Engineer: The target is a DUF4258 domain-containing protein from Cyanobacteriota, or possibly one domain of it.

Target sequence: MKLSKILHSLVEKDAKIVAIPEFIIAGTYHDENHAQRRMQQRAINVNMIRVALAYGKYQFHSHARTWTLLDKCLKNTIYDSLIDDLRGLRIIAPIDKEEKCLFITTVYWDFKLAN

Starting 68-residue minibinder: SNLKLKFIARDKEGNLVKVYQGEDEDYNIVHIAEKEKDGETYIYPASFSEVRELYQLAKKNGEYIPYQ

Co-folded model of the target and the binder:
């Protein structure tokens, strides 16, 4: 069964996914050099983003918010068997005091974590 | 497949553009723009770059997603 279908079936049944905010994706690559781009091997789909928003390590910085899918975020969850497929996804959204939904500017595989 | 209206902006030429977000068969992100120009409606896939630009214009100019 295709990864996108397996992930959808898990996400569909996950109450934590229901609680994530509405979001706009306005970028799926943050690669300023060719080496990082060539190491990117997986297309990023919406369900991977949903999992990262629900389970990823959240960090609040001075000008950005980030979510990072670390192995420990997924261990002992319904996504445990998919750690190799999900690890290293990072989401970046700027700070916006008046946002109506989460505006995500960057989603990418951190090559250090994804490999 | 289930497109949802996410925001409305005016582009740099002043055309009203509605931006929709949805998913294809493999759950990839899809954006559709609906632009009103010279009395005509143009519906086309929008790039991430265009979505970002339009969103910044909408915020800068105070234009909003209408509530239903």

Where does the binder sit?

Analyst: Its strands and helix meet the target's F23–I25 strand and adjoining loops, the helical residues H8 and V46, and F103, with charged residues around them. All structures and outcomes here are computed predictions, not measurements.

Engineer: Binder H31, on strand 3, hydrogen-bonds to the backbone of target I25. R52, on the binder's helix, bonds to target A26's backbone and leans on A26 and F103. What do H31→F and R52→M do together?

Analyst: Predicted binding suffers badly, and no reliable pose emerges. Neither new side chain can donate those hydrogen bonds, a likely cost, though the edits cannot be separated. The start remains the current lead.

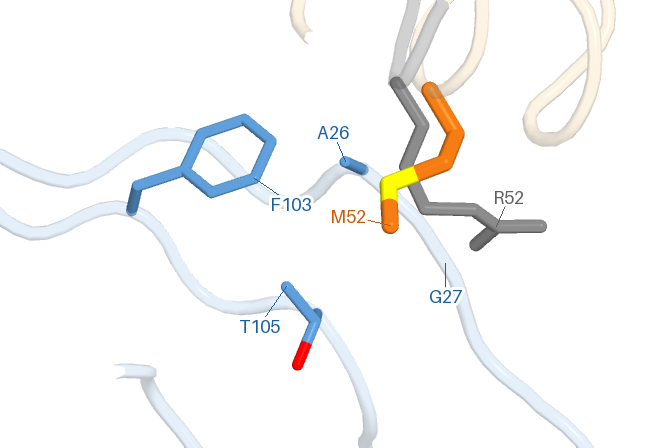
R52→M near target A26, G27, F103 and T105, with the old side chain gray, the new one orange and target residues blue. Only one of the repeated predictions is pictured each time, with dashes for its possible hydrogen bonds; a bond that most other predictions lack is treated as absent in the text.

Engineer: Binder loop residue D26 forms a salt bridge with target K2. Its neighbour Y27 rests against target S4, H8 and N45, and pairs backbones with V46. Is D26→L with Y27→L an improvement or a regression?

Analyst: A large predicted regression, leaving the binder's placement uncertain. Leucine offers neither a charge for the lysine nor a broad aromatic face, and either loss could matter.

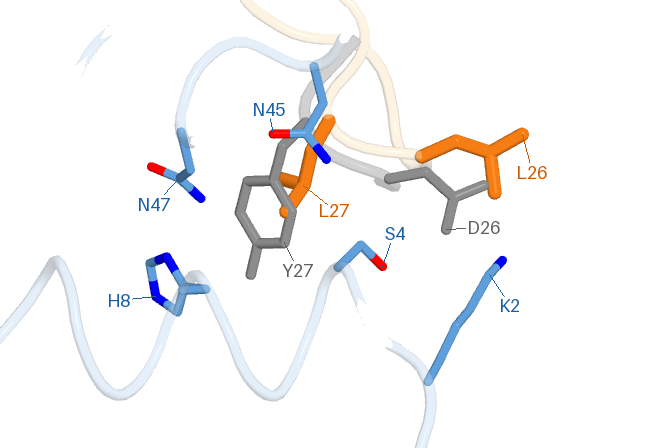
Y27→L and D26→L laid onto the earlier pose, near target K2, S4, H8 and N45.

Engineer: On binder strand 3, I29 touches target I25 and V46, while Y67, in the binder's tail, has no stable partner. Should I29→V with Y67→L count as a gain of binding?

Analyst: Yes, a large predicted gain, making this the current lead. V29 keeps only target I25, L67 reaches target E22 and C101, and binder Y64 meets target K100. The benefit may come from engaging the tail, trimming position 29, or both.

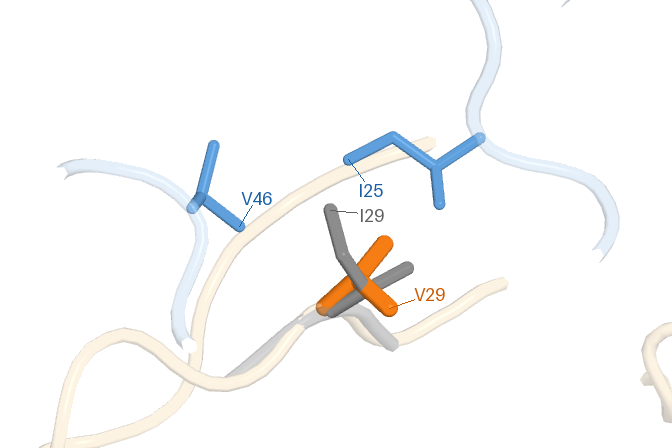
I29→V beside target I25 and V46.

Engineer: Take F7→L, F48→Y, R52→H and L67→M. Binder F7, on strand 1, touches target I24, and helical F48 covers target I25 through T28. R52 holds target A26 and F103, and L67 target E22 and C101. Do these edits reduce binding?

Analyst: Yes, predicted binding falls sharply. L7 and M67 only graze the target, and Y48 loses target T28. H52 touches target T28 and F103 but lacks the backbone bond, perhaps being too short. New packing by binder V29 and V51 apparently cannot compensate.

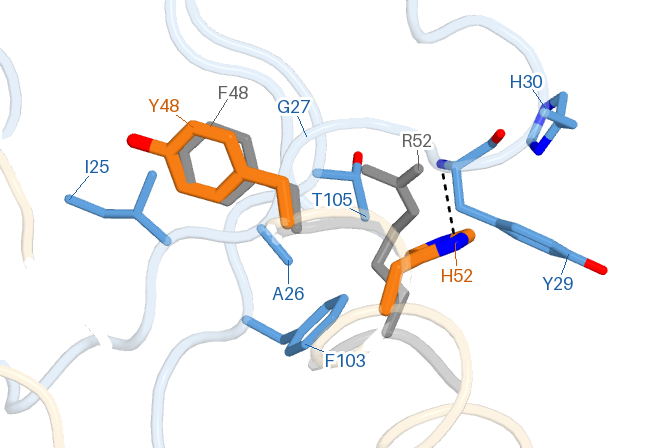
R52→H and F48→Y near target I25, A26, G27 and F103.

Engineer: Binder K6, on strand 1, pairs with target E22, bonds to F23's backbone and touches I24. N28 on strand 3 skims target I44 through V46, F48 covers target I25 through T28, and its neighbour S49 has no lasting contact. Characterise K6→F, N28→S, F48→M and S49→D together.

Analyst: Modelled binding suffers greatly. F6 lies against target F23, I24 and C101 without lysine's polar bonds, and M48 loses target I25. S28 and D49 contact little or nothing, so positions 6 and 48 are the likelier causes.

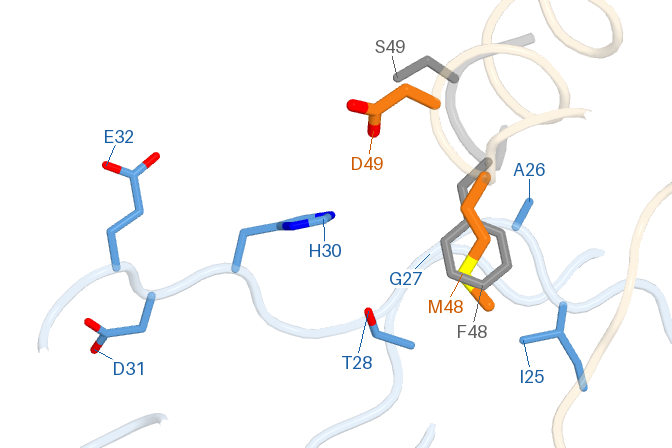
F48→M and S49→D near target I25 through T28 and H30 through E32.

Engineer: Back to binder D26, paired with target K2, and Y27, against target S4, H8 and N45. Does D26→V with Y27→L improve on the current lead or fall behind?

Analyst: It falls far behind in the predictions, with no dependable pose. Valine cannot replace the charge either, but both variants of this pair include Y27→L, which alone might explain them.

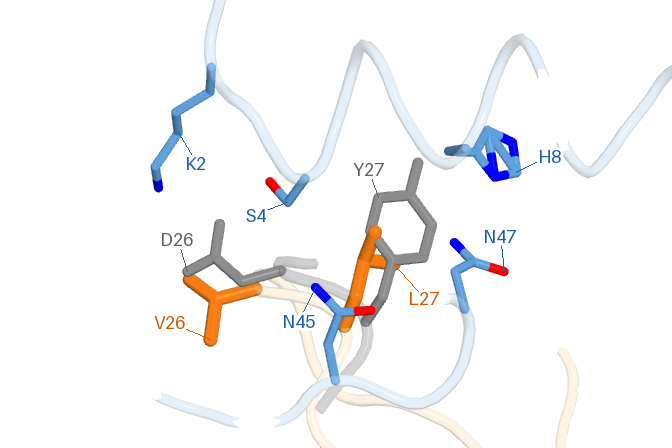
Y27→L and D26→V laid onto the earlier pose, near target K2, S4, H8 and N45.

Engineer: Consider E25→L, D26→Y, Y55→I and L67→N. Binder loop residue E25 brushes target K5, D26 pairs with target K2, helical Y55 touches target I24 and F103, and L67 meets target E22 and C101. Is there a gain?

Analyst: No, a heavy loss is predicted, and the binder cannot be placed with confidence. A salt bridge, an aromatic ring and a hydrophobic tail residue disappear together, so no single cause stands out.

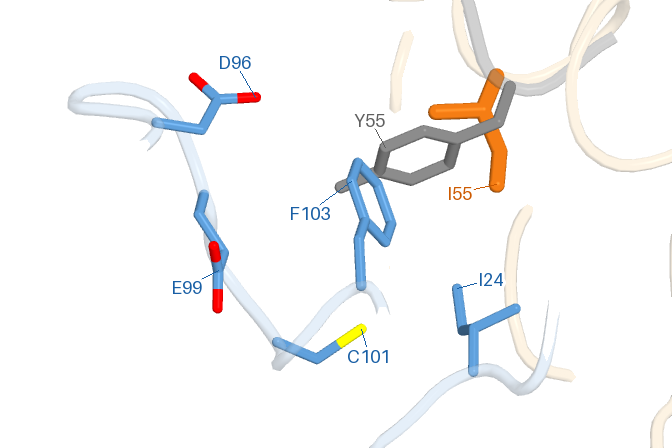
Y55→I near target I24, D96, C101 and F103.

Engineer: On binder strand 2, Q21 hydrogen-bonds to the backbone of target F23 and I25, while E23 touches target V46 and pairs with R50. Do Q21→R and E23→K reduce binding?

Analyst: Yes, severely in the predictions, with no trustworthy pose. Lysine would put a positive charge near target R50, and arginine probably cannot reproduce glutamine's backbone bonds.

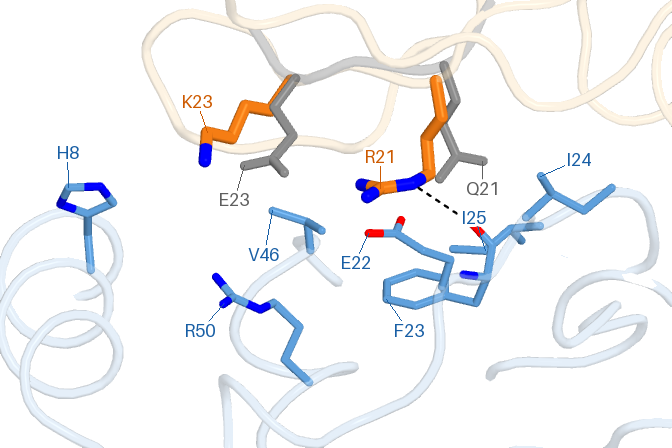
Q21→R and E23→K near target F23, I25, V46 and R50.

Engineer: What is the effect of Q21→M alone, replacing that partner of the target's F23 and I25 backbone?

Analyst: Predicted binding suffers greatly, and the pose is unresolved. Methionine is close to glutamine in size but lacks its amide, suggesting that filling the space is not enough.

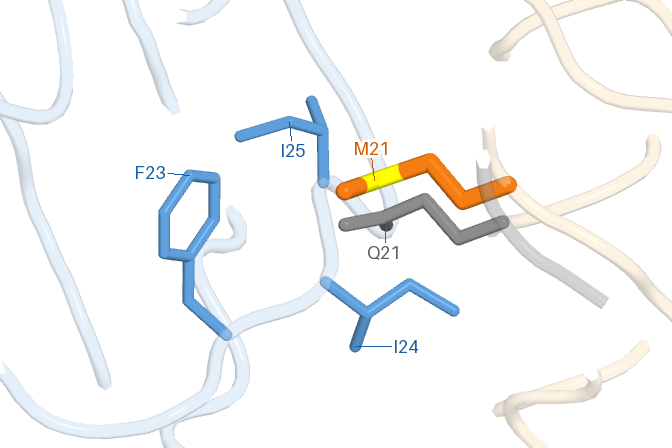
Q21→M beside target F23, I24 and I25.

Engineer: And Q21→R alone, facing the same target backbone: improvement or regression?

Analyst: A steep predicted regression, again without a settled pose. Glutamine's amide both donates and accepts hydrogen bonds, which suits an exposed strand edge. Arginine's side chain is longer and only donates, which probably makes it a poor substitute.

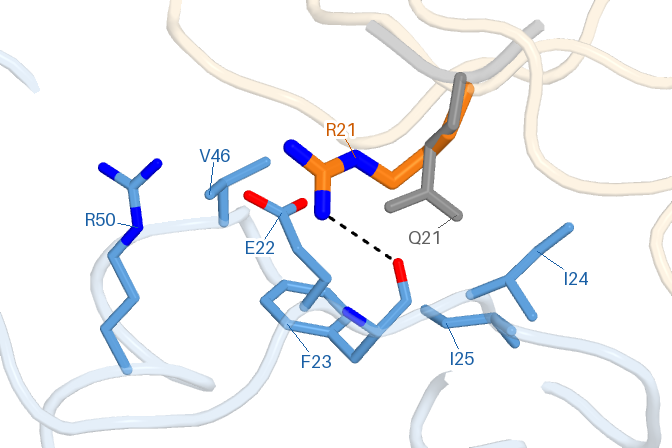
Q21→R near target E22 through I25, V46 and R50.

Engineer: Binder F7 touches target I24, and helical V51 grazes target I24 and A26. In the tail, P66 touches target K100 and Q68 has no regular partner. Do F7→M, V51→I, P66→V and Q68→M gain binding?

Analyst: Yes, predicted binding rises, and all four enter the current lead. I51 reaches target F103, and binder Y55 hydrogen-bonds to target D96 while leaving I24. M7 and M68 make only glancing contact, and the tail releases target K100. Isoleucine's extra carbon may fill a hydrophobic gap, but its contribution is not isolated.

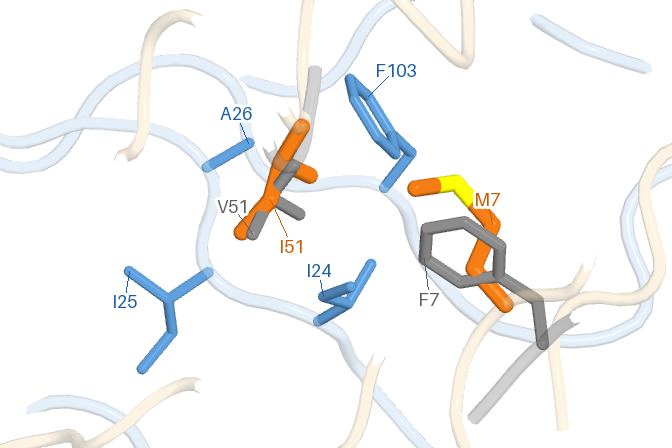
V51→I and F7→M near target I24, I25, A26 and F103.

Engineer: Binder tail residue Y64 now has no persistent contact. Does Y64→K reduce binding?

Analyst: No, it increases predicted binding, and this becomes the current lead. K64 forms a salt bridge with target E98, and binder Y55 settles against target P94. The long, positive side chain likely gives an idle position a partner on this acidic target loop.

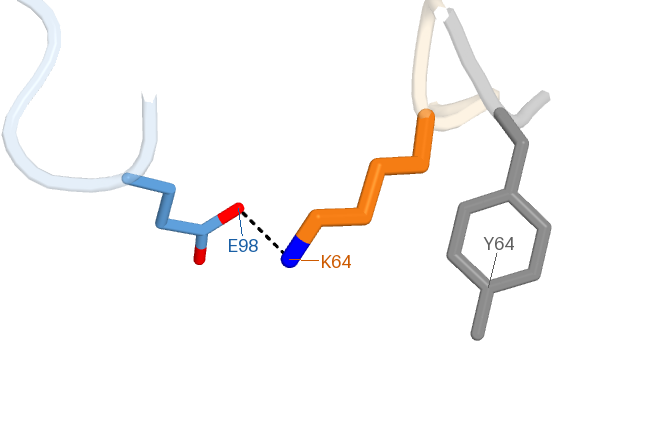
Y64→K beside target E98.

Engineer: Characterise E23→A, E25→D, F48→R and K59→S. Binder E23 and helical K59 form salt bridges with target R50 and D96 respectively. E25 now has a backbone hydrogen bond with target K5, and F48 covers target I25 through T28.

Analyst: Computed binding suffers heavily, with no credible pose. Removing both salt bridges while putting a charge on an uncharged patch offers several plausible causes.

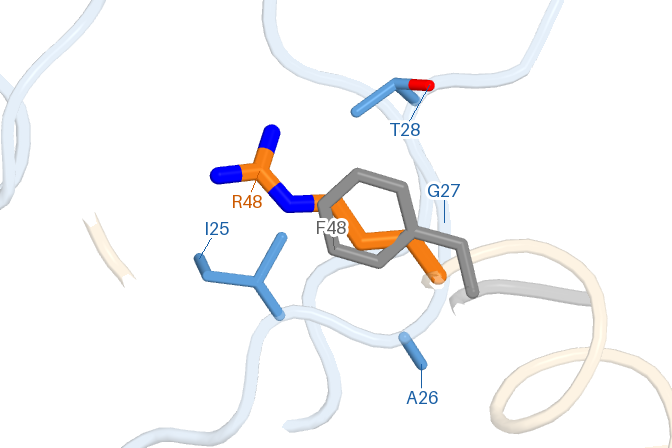
F48→R near target I25, A26, G27 and T28.

Engineer: Binder Y27 still lies against target S4, H8 and N45 and pairs backbones with V46. Is Y27→F better or worse?

Analyst: Neither; it is predicted to perform on par, so the current lead keeps tyrosine. F27 retains those contacts, though binder R52 slips off target F103. The hydroxyl appears dispensable.

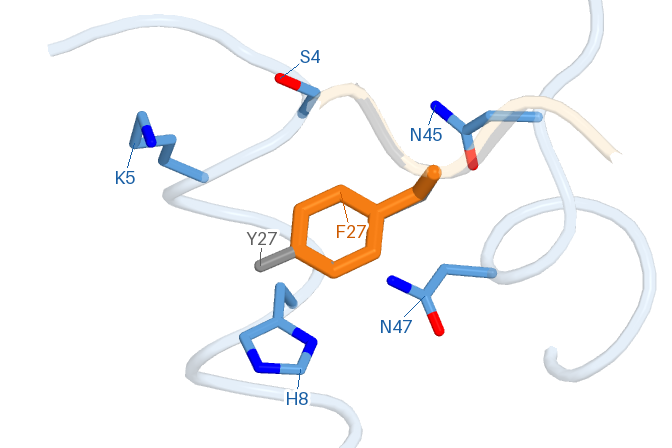
Y27→F near target S4, H8 and N45.

Engineer: Is E25→N, at the binder's backbone hydrogen bond with target K5, a gain-of-binding edit?

Analyst: No, it is predicted to be about neutral and is not kept. N25 only brushes target K5, and binder R52 again leaves target F103, so neither contact seems decisive.

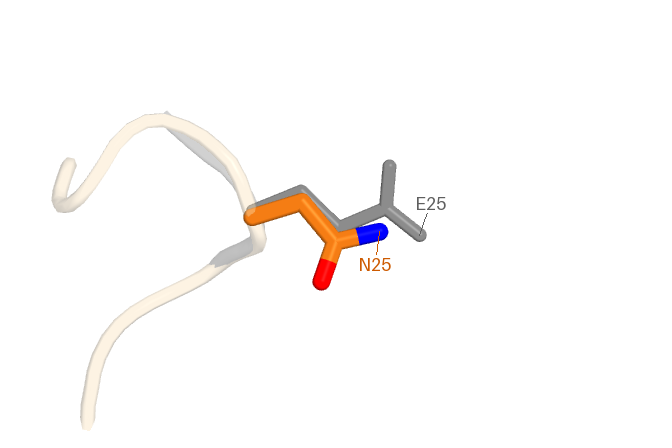
E25→N, with no target residue close enough to draw.

Engineer: Binder K6 engages target E22, the F23 backbone and I24. Does K6→I alone weaken binding?

Analyst: Yes, predicted binding drops. I6 keeps only target I24, and some packing by binder H31, Y55 and L67 goes, although L67 picks up target E22. As with phenylalanine here, hydrophobic contact seems not to replace lysine's polar bonds.

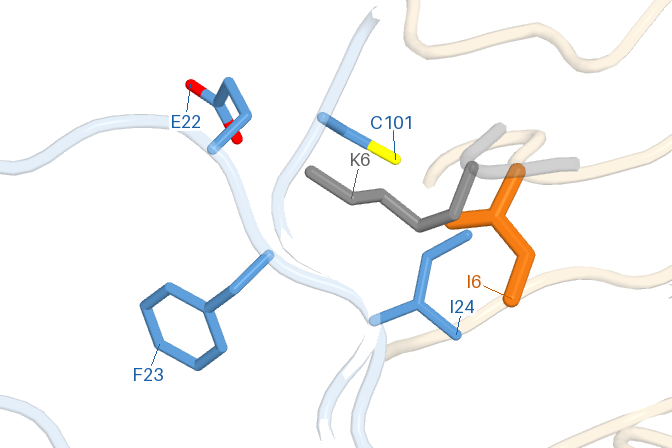
K6→I near target E22, F23, I24 and C101.

Engineer: What about Q21→R, E23→Y, D26→N and V29→I? Binder Q21 bonds to the target strand's backbone, E23 and D26 pair with target R50 and K2, and V29 touches target I25.

Analyst: Predicted binding suffers severely, leaving no clear pose. Q21→R did that alone, so little can be inferred about the others.

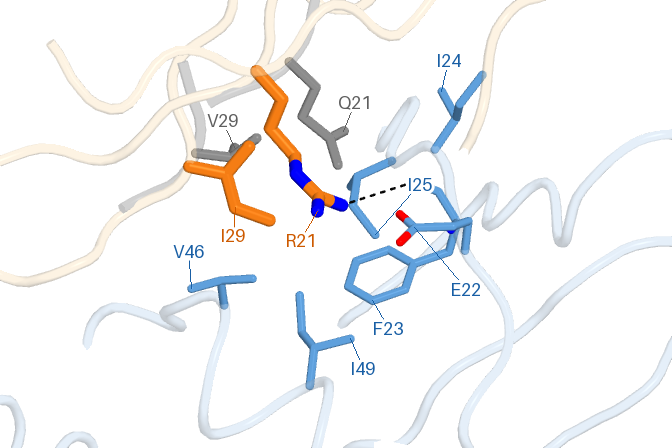
Q21→R and V29→I near target F23, I24, I25 and V46.

Engineer: Binder K4, on strand 1, pairs with target E22, and K64 with target E98. E25 bonds to target K5, and V29 touches target I25. Are K4→Q, E25→V, V29→L and K64→L an improvement or a regression?

Analyst: A large predicted regression. Both salt bridges and the bond to target K5 vanish. L29 adds contact with target V46, while binder Y27 loses its backbone bond there. Leucine may crowd that spot, but the lost charge pairs could matter as much.

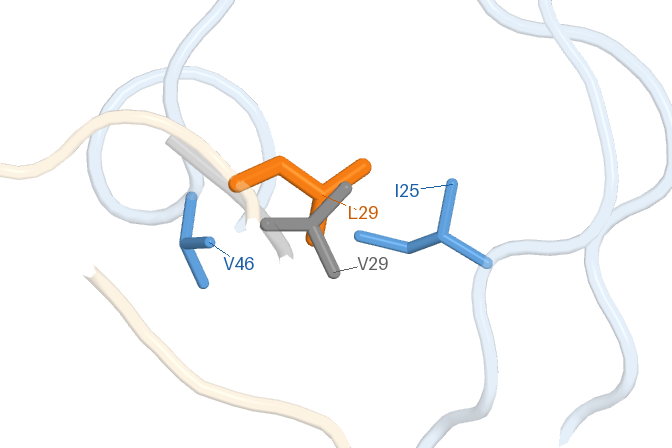
V29→L beside target I25 and V46.

Engineer: Which design comes out best overall?

Analyst: The one carrying F7→M, I29→V, V51→I, Y64→K, P66→V, Y67→L and Q68→M. It is predicted to bind far better than the start, with a confidently modelled interface.

Final sequence: SNLKLKMIARDKEGNLVKVYQGEDEDYNVVHIAEKEKDGETYIYPASFSEIRELYQLAKKNGEKIVLM

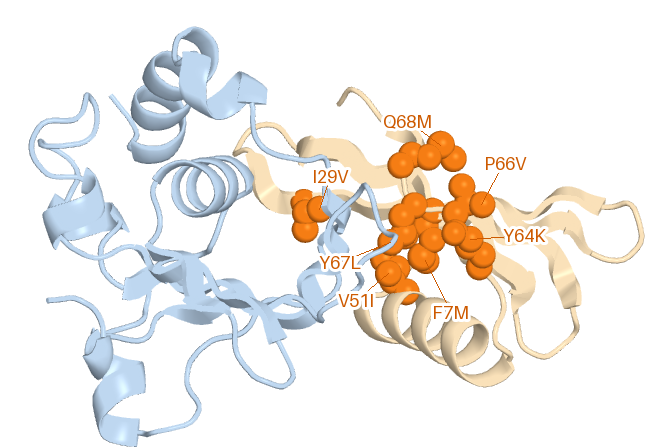
The final complex, with the target pale blue, the binder pale orange and side chains that differ from the start as orange spheres.

Engineer: What does this target want from a binder?

Analyst: The predictions favor hydrogen bonds to the target backbone from F23 to A26, supplied by binder K6, Q21, H31 and R52. Single edits support glutamine at 21 most strongly, and also lysine at 6.

Around these, they favor an aromatic ring at binder position 27, either tyrosine or phenylalanine, and hydrophobic packing from V29, F48, I51, Y55 and L67, although the evidence for those five comes from combined edits. At the rim, charges should be complementary: binder K4 and K6 with target E22, binder E23 and D26 with target R50 and K2, and binder K59 and K64 with target D96 and E98.

Binder position 25 tolerates asparagine. The changes to avoid, by these predictions, are replacing Q21, exchanging backbone-bonding side chains for hydrophobic ones, and stripping away several salt bridges at once.